Side-chain replacements in a nanobody against a staphylococcal YueH-like protein

The target, a YueH-like family protein from Staphylococcus: MQIRHLPDDTRVYLHKDDQIHHYFVGIPDYNWSLELTTHVDTCEMKEEIIMHLFTIFDEQKCTQIATRVIEWIDEY

The starting binder, a nanobody: QVQLQESGGGLVQPGGSLRLSCAASGFTFSDYFMSWVRQAPGEGREWVSTISPSGRQSYYADSVKGRFTIARDNVKNTLYLLMDSLKSDDTAVYYCARGFVQDGNAEYWGQGTQVTVSS

Structure prediction before any mutation:
Amino acid sequence: MQIRHLPDDTRVYLHKDDQIHHYFVGIPDYNWSLELTTHVDTCEMKEEIIMHLFTIFDEQKCTQIATRVIEWIDEY
Amino acid sequence: QVQLQESGGGLVQPGGSLRLSCAASGFTFSDYFMSWVRQAPGEGREWVSTISPSGRQSYYADSVKGRFTIARDNVKNTLYLLMDSLKSDDTAVYYCARGFVQDGNAEYWGQGTQVTVSS
């Protein structure tokens, strides 16, 4: 389990679960979380993150969050 | 000079099917999320469905889930909405929109195509 911060200091929990082949992404301040399969490329992961955030934020914000999460996934 | 042109609407009986198309020009279609929105007479605009730039992710309003399918052809710059099991409640003008639709709003819209479901 890693703890990362968005530019506004919002805490993001990131965990790779190798047993079920998922990433878990949790953002308690948004009451939001998502499980992403590791069997897709990061382009598809980014699109999925954006798609699940758009009900909360506008497209620009969704894209900013998704971009950061993908950068962190790439660092694993 | 973003242009979106919907077509394929018409009159259909309940339980019927239609395929809507939206021809896009004036922007790099494959870079954008695309959406369908509808507006019934006397009502506000209602988000129907959104598809990701790659076409691999799609999302639907609960009212159409399982009956409608959104698709895109990034070679032809065309967005589709395949509507099955149509109900009278689906009667509306259907709009193609670039990007997401939030609270019935998007930056760019087409002119709309009328879908009428009646016996």

The site is largely helical. It combines acidic target residues (Asp41, Glu44, Glu47, Glu48, Glu59) with a hydrophobic patch (Ile50, Met51, Phe54), and the binder meets it with its CDR1, CDR2 and CDR3 loops. Numbering is sequential along each chain and follows no antibody scheme.

All structures and binding outcomes here are computed predictions, not measurements. Each step modifies the best design so far, called the baseline.

1. Problem: Would p.Gln57Lys in CDR2, with p.Val101Leu in CDR3, count as affinity maturation? Solution: No, the pair erodes predicted affinity. In the baseline, binder Gln57 hydrogen-bonds to target Glu44, while binder Val101 only grazes target Phe54. Lysine might seem suited to an acidic surface, but the variant cannot be placed reliably, so its contacts offer no explanation. The starting design remains the baseline.

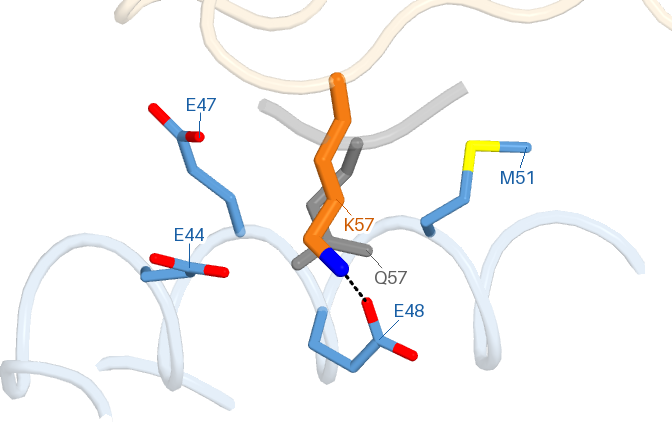
The p.Gln57Lys replacement, with the old side chain in gray, the new one in orange, and target Glu44, Glu47, Glu48 and Met51 in blue. Here and below, any dashes link polar atoms that lie close in one sampled model; the discussion ignores those that don't recur across predictions.

2. Problem: How does a variant with p.Phe100Leu and p.Gln102Arg, both in CDR3, stack up against the baseline? Solution: Ahead on predicted binding, and both replacements carry forward. Binder Leu100 gives up the ring's contact with target Ile50, still rests against Met51, Phe54 and Glu59, and adds a backbone hydrogen bond to Glu59. Binder Arg102 preserves the hydrogen bonds to the backbone of target Phe54 and Phe57 and adds packing against Phe54. Together these gains appear to outweigh two further losses: binder Thr50's contact with target Met51, and binder Gln57's bond to target Glu44.

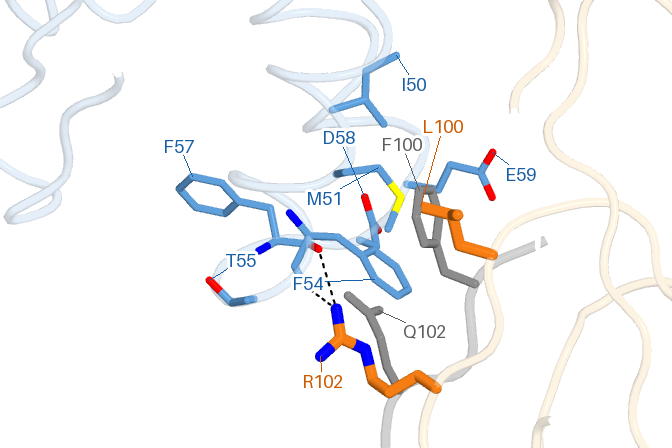
The p.Phe100Leu and p.Gln102Arg replacements beside target Ile50, Met51, Phe54, Phe57 and Glu59.

3. Problem: Do p.Phe33His in CDR1 and p.Ser52Thr in CDR2 weaken binding? Solution: Yes, severely in the prediction, so neither is kept. Binder Phe33 lies against target Glu47, Ile50 and Met51, and binder Ser52 hydrogen-bonds to that same glutamate. A more polar ring or an extra methyl group could disturb this arrangement, but the variant has no dependable bound structure to check.

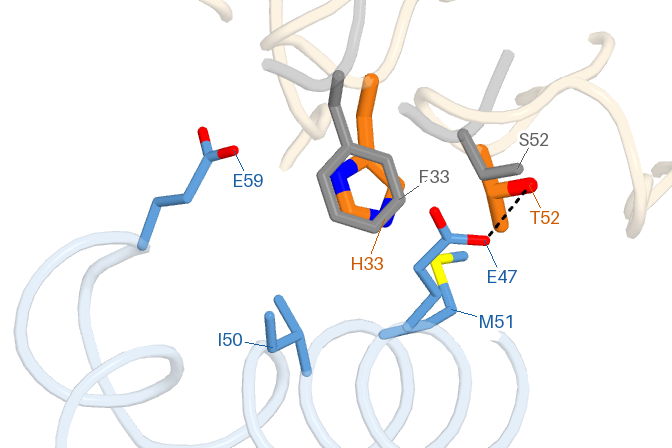
The p.Phe33His and p.Ser52Thr replacements with target Glu47, Ile50, Met51 and Glu59.

4. Problem: Is the interaction likely to be reinforced by p.Phe33Asn in CDR1 and p.Ser54Phe in CDR2? Solution: No, it is predicted to be badly undermined, and the baseline stands. Binder Ser54 holds target Glu47 through both backbone and side-chain hydrogen bonds. Phenylalanine lacks its hydroxyl, while asparagine at binder position 33 lacks a broad nonpolar face. Either could matter, though the new contacts are too uncertain to read.

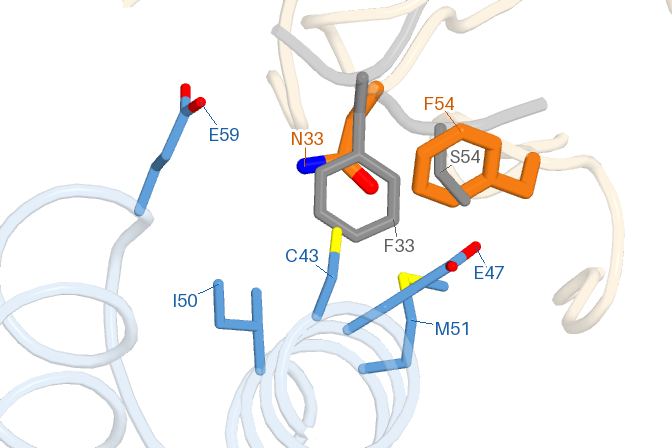
The p.Phe33Asn and p.Ser54Phe replacements near target Cys43, Glu47, Ile50 and Met51.

5. Problem: Assume p.Ser52Met and p.Pro53Ala enter CDR2. Is binding predicted to drop? Solution: Yes, and the pair is set aside. Binder Ser52 and Pro53 both sit against target Glu47. Methionine cannot reproduce serine's hydrogen bond, and alanine may loosen a turn that proline restrains. This is only an inference, since no trustworthy placement emerges.

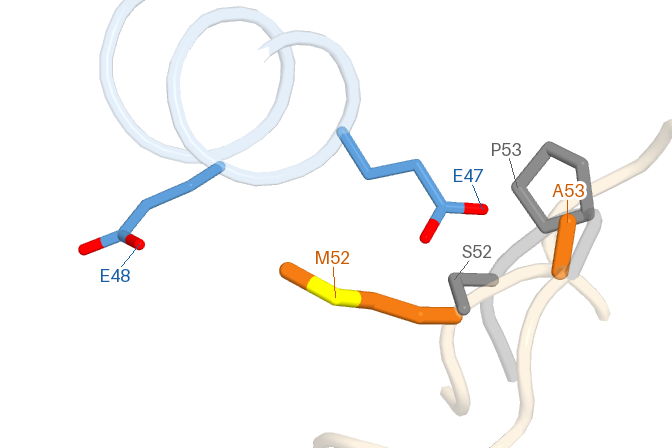
The p.Ser52Met and p.Pro53Ala replacements beside target Glu47 and Glu48.

6. Problem: What affinity change is expected from p.Phe33His alone? Solution: A large decrease, so binder Phe33 stays. This CDR1 replacement is damaging even without its partner from step 3. The bound geometry is again unresolved, but the smaller, more polar histidine plausibly makes a poor cover for target Ile50 and Met51.

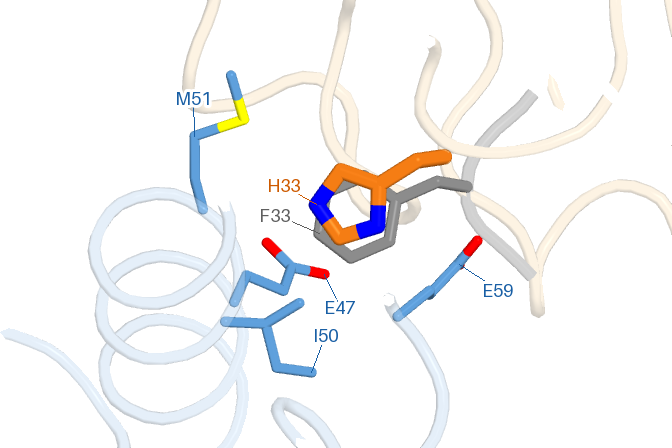
The p.Phe33His replacement with target Glu47, Ile50, Met51 and Glu59.

7. Problem: Would p.Ser52Tyr and p.Pro53His in CDR2 mature affinity? Solution: No, modelled affinity erodes, and the baseline holds. Binder Tyr52 contacts target Glu47 and Met51 and hydrogen-bonds to Glu48, while binder His53 makes a backbone hydrogen bond to target Glu47. However, the side-chain bonds from binder Ser52 and Ser54 to that glutamate both disappear. Small hydroxyls around its carboxylate seem to be worth more than the added contacts.

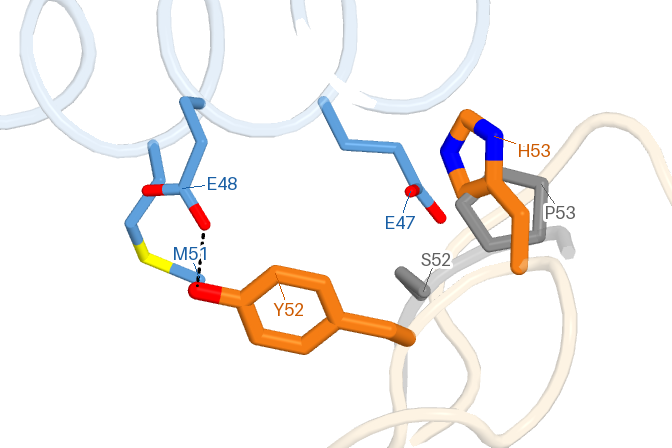
The p.Ser52Tyr and p.Pro53His replacements near target Glu47, Glu48 and Met51.

8. Problem: How does p.Tyr59Asn in CDR2 compare with the baseline? Solution: It comes out ahead on computed binding and becomes the baseline. Binder Asn59 touches target Met51, as the tyrosine does. Nearby, binder Thr50 regains target Met51, and binder Gln57 recovers its bond to target Glu44 and leans on Glu48, although binder Leu100 loses target Met51. The smaller side chain may let CDR2 settle more closely against the helix.

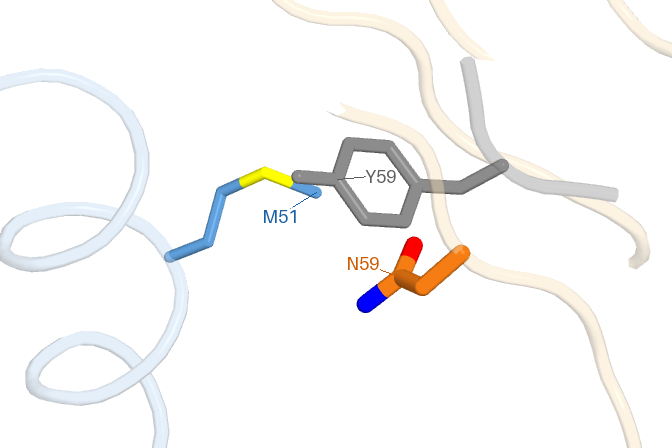
The p.Tyr59Asn replacement beside target Met51.

9. Problem: Does p.Ser54Arg in CDR2 weaken binding? Solution: No, predicted binding looks essentially unaffected, and the baseline keeps its serine. Binder Arg54 retains the backbone bond to target Glu47 and trades the hydroxyl's bond for salt bridges with target Asp41 and Glu44. Meanwhile, binder Arg56 loses its bridge to target Asp41, and binder Gln57 lets go of target Glu44. Despite some added packing elsewhere, the new arginine seems mostly to take over its neighbours' partners.

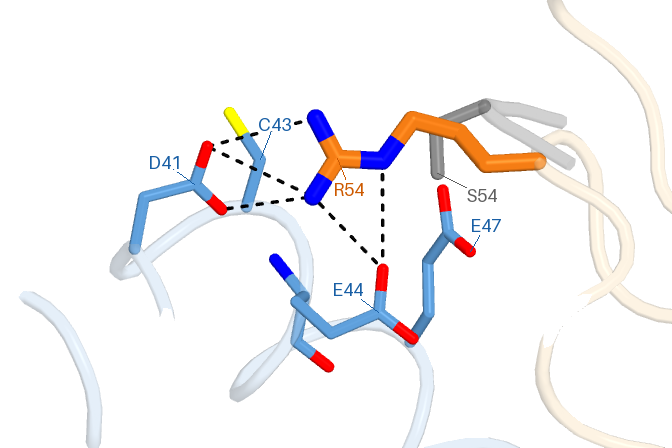
The p.Ser54Arg replacement with target Asp41, Cys43, Glu44 and Glu47.

10. Problem: Is p.Gly99Asp in CDR3 likely to reinforce the interaction? Solution: No, it is expected to undermine it, so glycine stays. Binder Gly99 only brushes target Glu59, whereas aspartate puts a negative charge close to that carboxylate. Repulsion is the likely cost, and binder Arg102 also loses its packing against target Phe54. A new contact from binder Trp47 to that ring apparently fails to compensate.

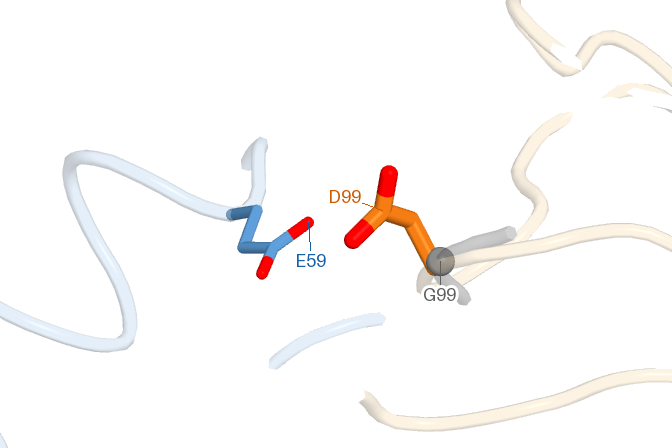
The p.Gly99Asp replacement beside target Glu59.

11. Problem: Suppose p.Thr50Ser is introduced in CDR2. Is binding predicted to drop? Solution: No, it is predicted to rise, and serine carries forward. Binder Thr50 presses against target Met51, while Ser50, a methyl group smaller, hardly reaches it. Relief of crowding is conceivable, but the contacts alone do not explain the gain.

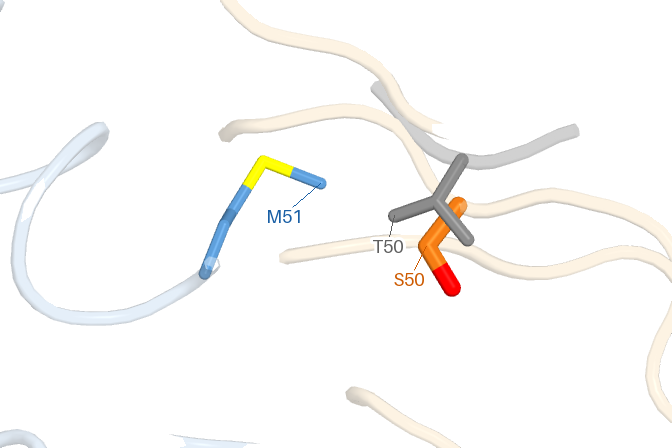
The p.Thr50Ser replacement next to target Met51.

12. Problem: What is the expected affinity change for p.Phe33Tyr in CDR1? Solution: A decrease, leaving the baseline as it is. Binder Tyr33 keeps the ring's contacts with target Glu47, Ile50 and Met51 and adds a hydrogen bond to the Glu47 backbone. Yet binder Leu100 loses its packing against target Glu59. Accommodating the hydroxyl, and stripping water from it, may cost more than the bond returns.

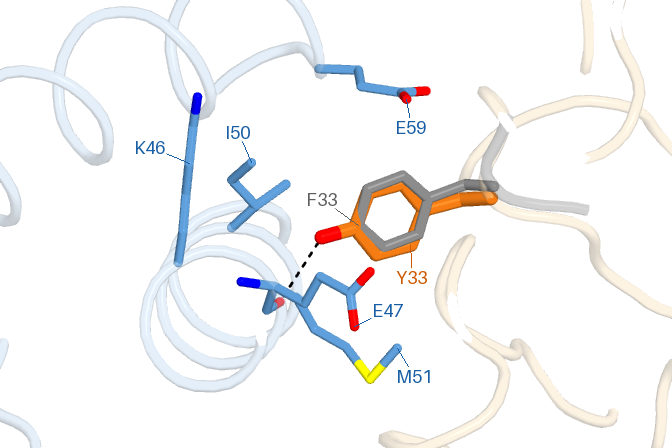
The p.Phe33Tyr replacement among target Lys46, Glu47, Ile50, Met51 and Glu59.

13. Problem: Would p.Phe33Tyr in CDR1 with p.Asn59Tyr in CDR2 be affinity-maturing? Solution: No, predicted affinity erodes sharply, and neither is kept. Binder Tyr33 again bonds to the backbone of target Glu47 but no longer packs against that residue. Binder Tyr59 still touches target Met51, while binder Gln57 loses its bond to target Glu44. The deeper fall than in step 12 agrees with step 8: tyrosine at binder position 59 seems to unsettle its neighbour.

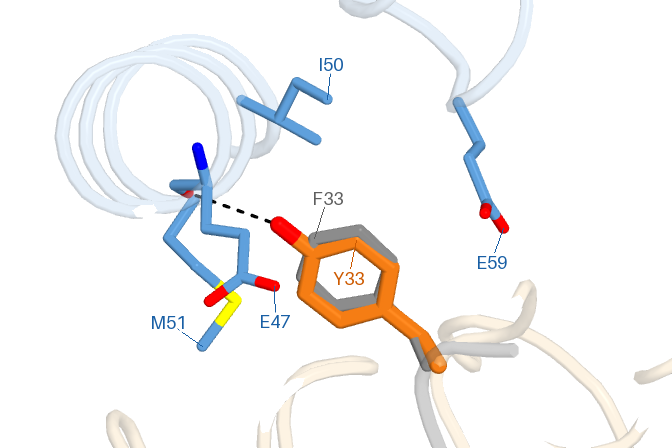
The p.Phe33Tyr replacement with target Glu47, Ile50, Met51 and Glu59.

14. Problem: Where does a variant with p.Phe33Glu in CDR1 and p.Pro53Met in CDR2 stand against the baseline? Solution: Far behind on modelled binding, so it is dropped. Binder Glu33 forfeits the ring's packing and brings a like charge near target Glu59, to which binder Leu100 loses its backbone bond. Binder Met53 scarcely reaches target Glu47, where proline sits snugly. Contacts gained elsewhere with target Met51 and Phe54 seem unable to offset these combined losses.

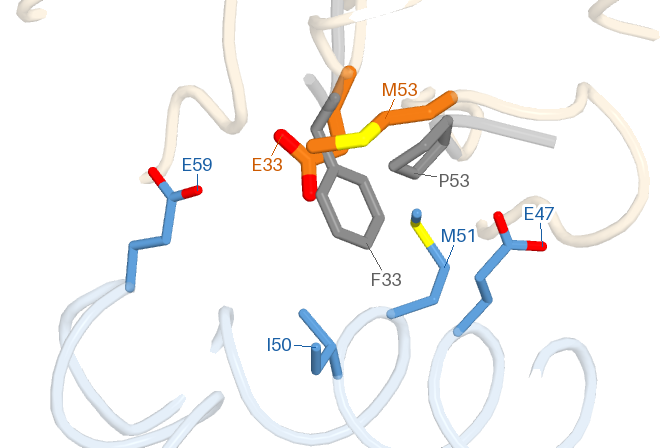
The p.Phe33Glu and p.Pro53Met replacements near target Glu47, Ile50, Met51 and Glu59.

15. Problem: Does p.Arg56Gly in CDR2 weaken binding? Solution: Yes, the computed loss is large, and arginine stays. Binder Arg56 forms salt bridges with target Asp41 and Glu44 and lies along the latter. Glycine leaves only a faint contact with target Glu44. Lost charge pairing is the simplest reading, perhaps compounded by a more flexible loop.

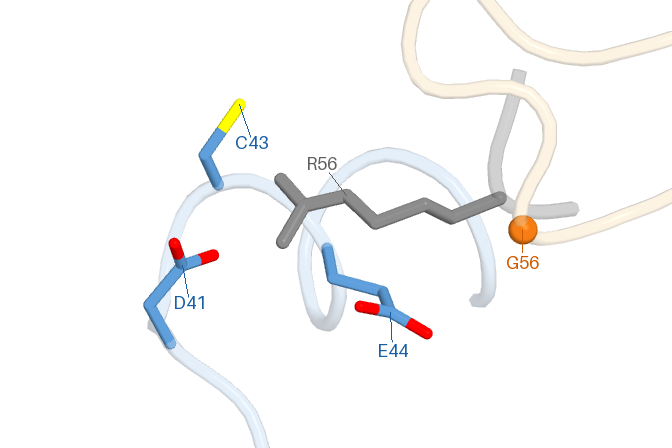
The p.Arg56Gly replacement beside target Asp41, Cys43 and Glu44.

16. Problem: Are p.Ile51Leu and p.Gln57Leu, both in CDR2, likely to reinforce the interaction? Solution: Yes, reinforcement is predicted, and both are kept. Binder Leu57 gives up glutamine's hydrogen bond to target Glu44, retains packing against Glu44, Glu47 and Glu48, and also reaches target Met51. Leucine may suit the methionine and the glutamates' nonpolar stems. Binder position 51 goes from grazing target Met51 to having no steady contact, but it could shape the loop, so the credit stays with the pair.

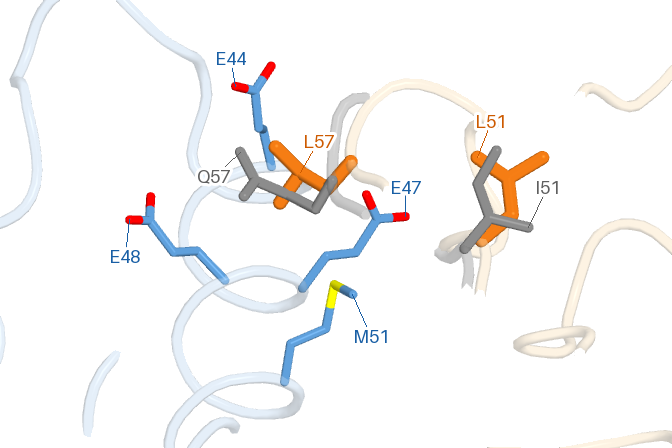
The p.Gln57Leu and p.Ile51Leu replacements with target Glu44, Glu47, Glu48 and Met51.

The best design of the series is the baseline after step 16: QVQLQESGGGLVQPGGSLRLSCAASGFTFSDYFMSWVRQAPGEGREWVSSLSPSGRLSNYADSVKGRFTIARDNVKNTLYLLMDSLKSDDTAVYYCARGLVRDGNAEYWGQGTQVTVSS

It carries p.Thr50Ser, p.Ile51Leu, p.Gln57Leu, p.Tyr59Asn, p.Phe100Leu and p.Gln102Arg. Its predicted binding is far better than that of the starting design, and its interface is modelled with confidence.

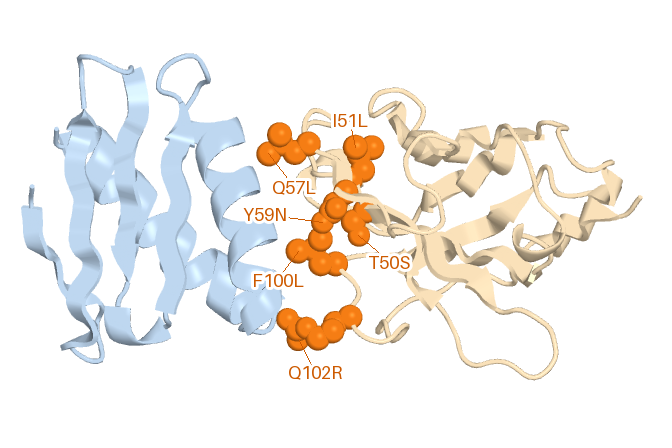
The whole final complex, with the target in pale blue, the binder in pale orange, and side chains that differ from the start as orange spheres.

What, then, does this target want from a binder? The predictions favor phenylalanine at binder position 33, covering target Ile50 and Met51, and arginine at binder position 56, pairing with target Asp41 and Glu44. A single replacement at either can bring a large predicted loss. They also favor the compact binder turn of Ser52, Pro53 and Ser54 around target Glu47, although arginine is tolerated in place of Ser54.

Near target Met51, the predictions prefer modest side chains: binder Ser50 over threonine, and Asn59 over tyrosine. Binder Leu57 lies along the helix, while binder Leu100 and Arg102 engage target Phe54, Glu59 and the nearby backbone. Support for these last three comes only from paired replacements.

The predictions disfavor acidic side chains near target Glu59, polar substitutes for binder Phe33, and bulky remodelling of binder positions 52 and 53 together. They also suggest judging any new hydrogen bond or salt bridge by what the neighbouring residues give up to make room for it.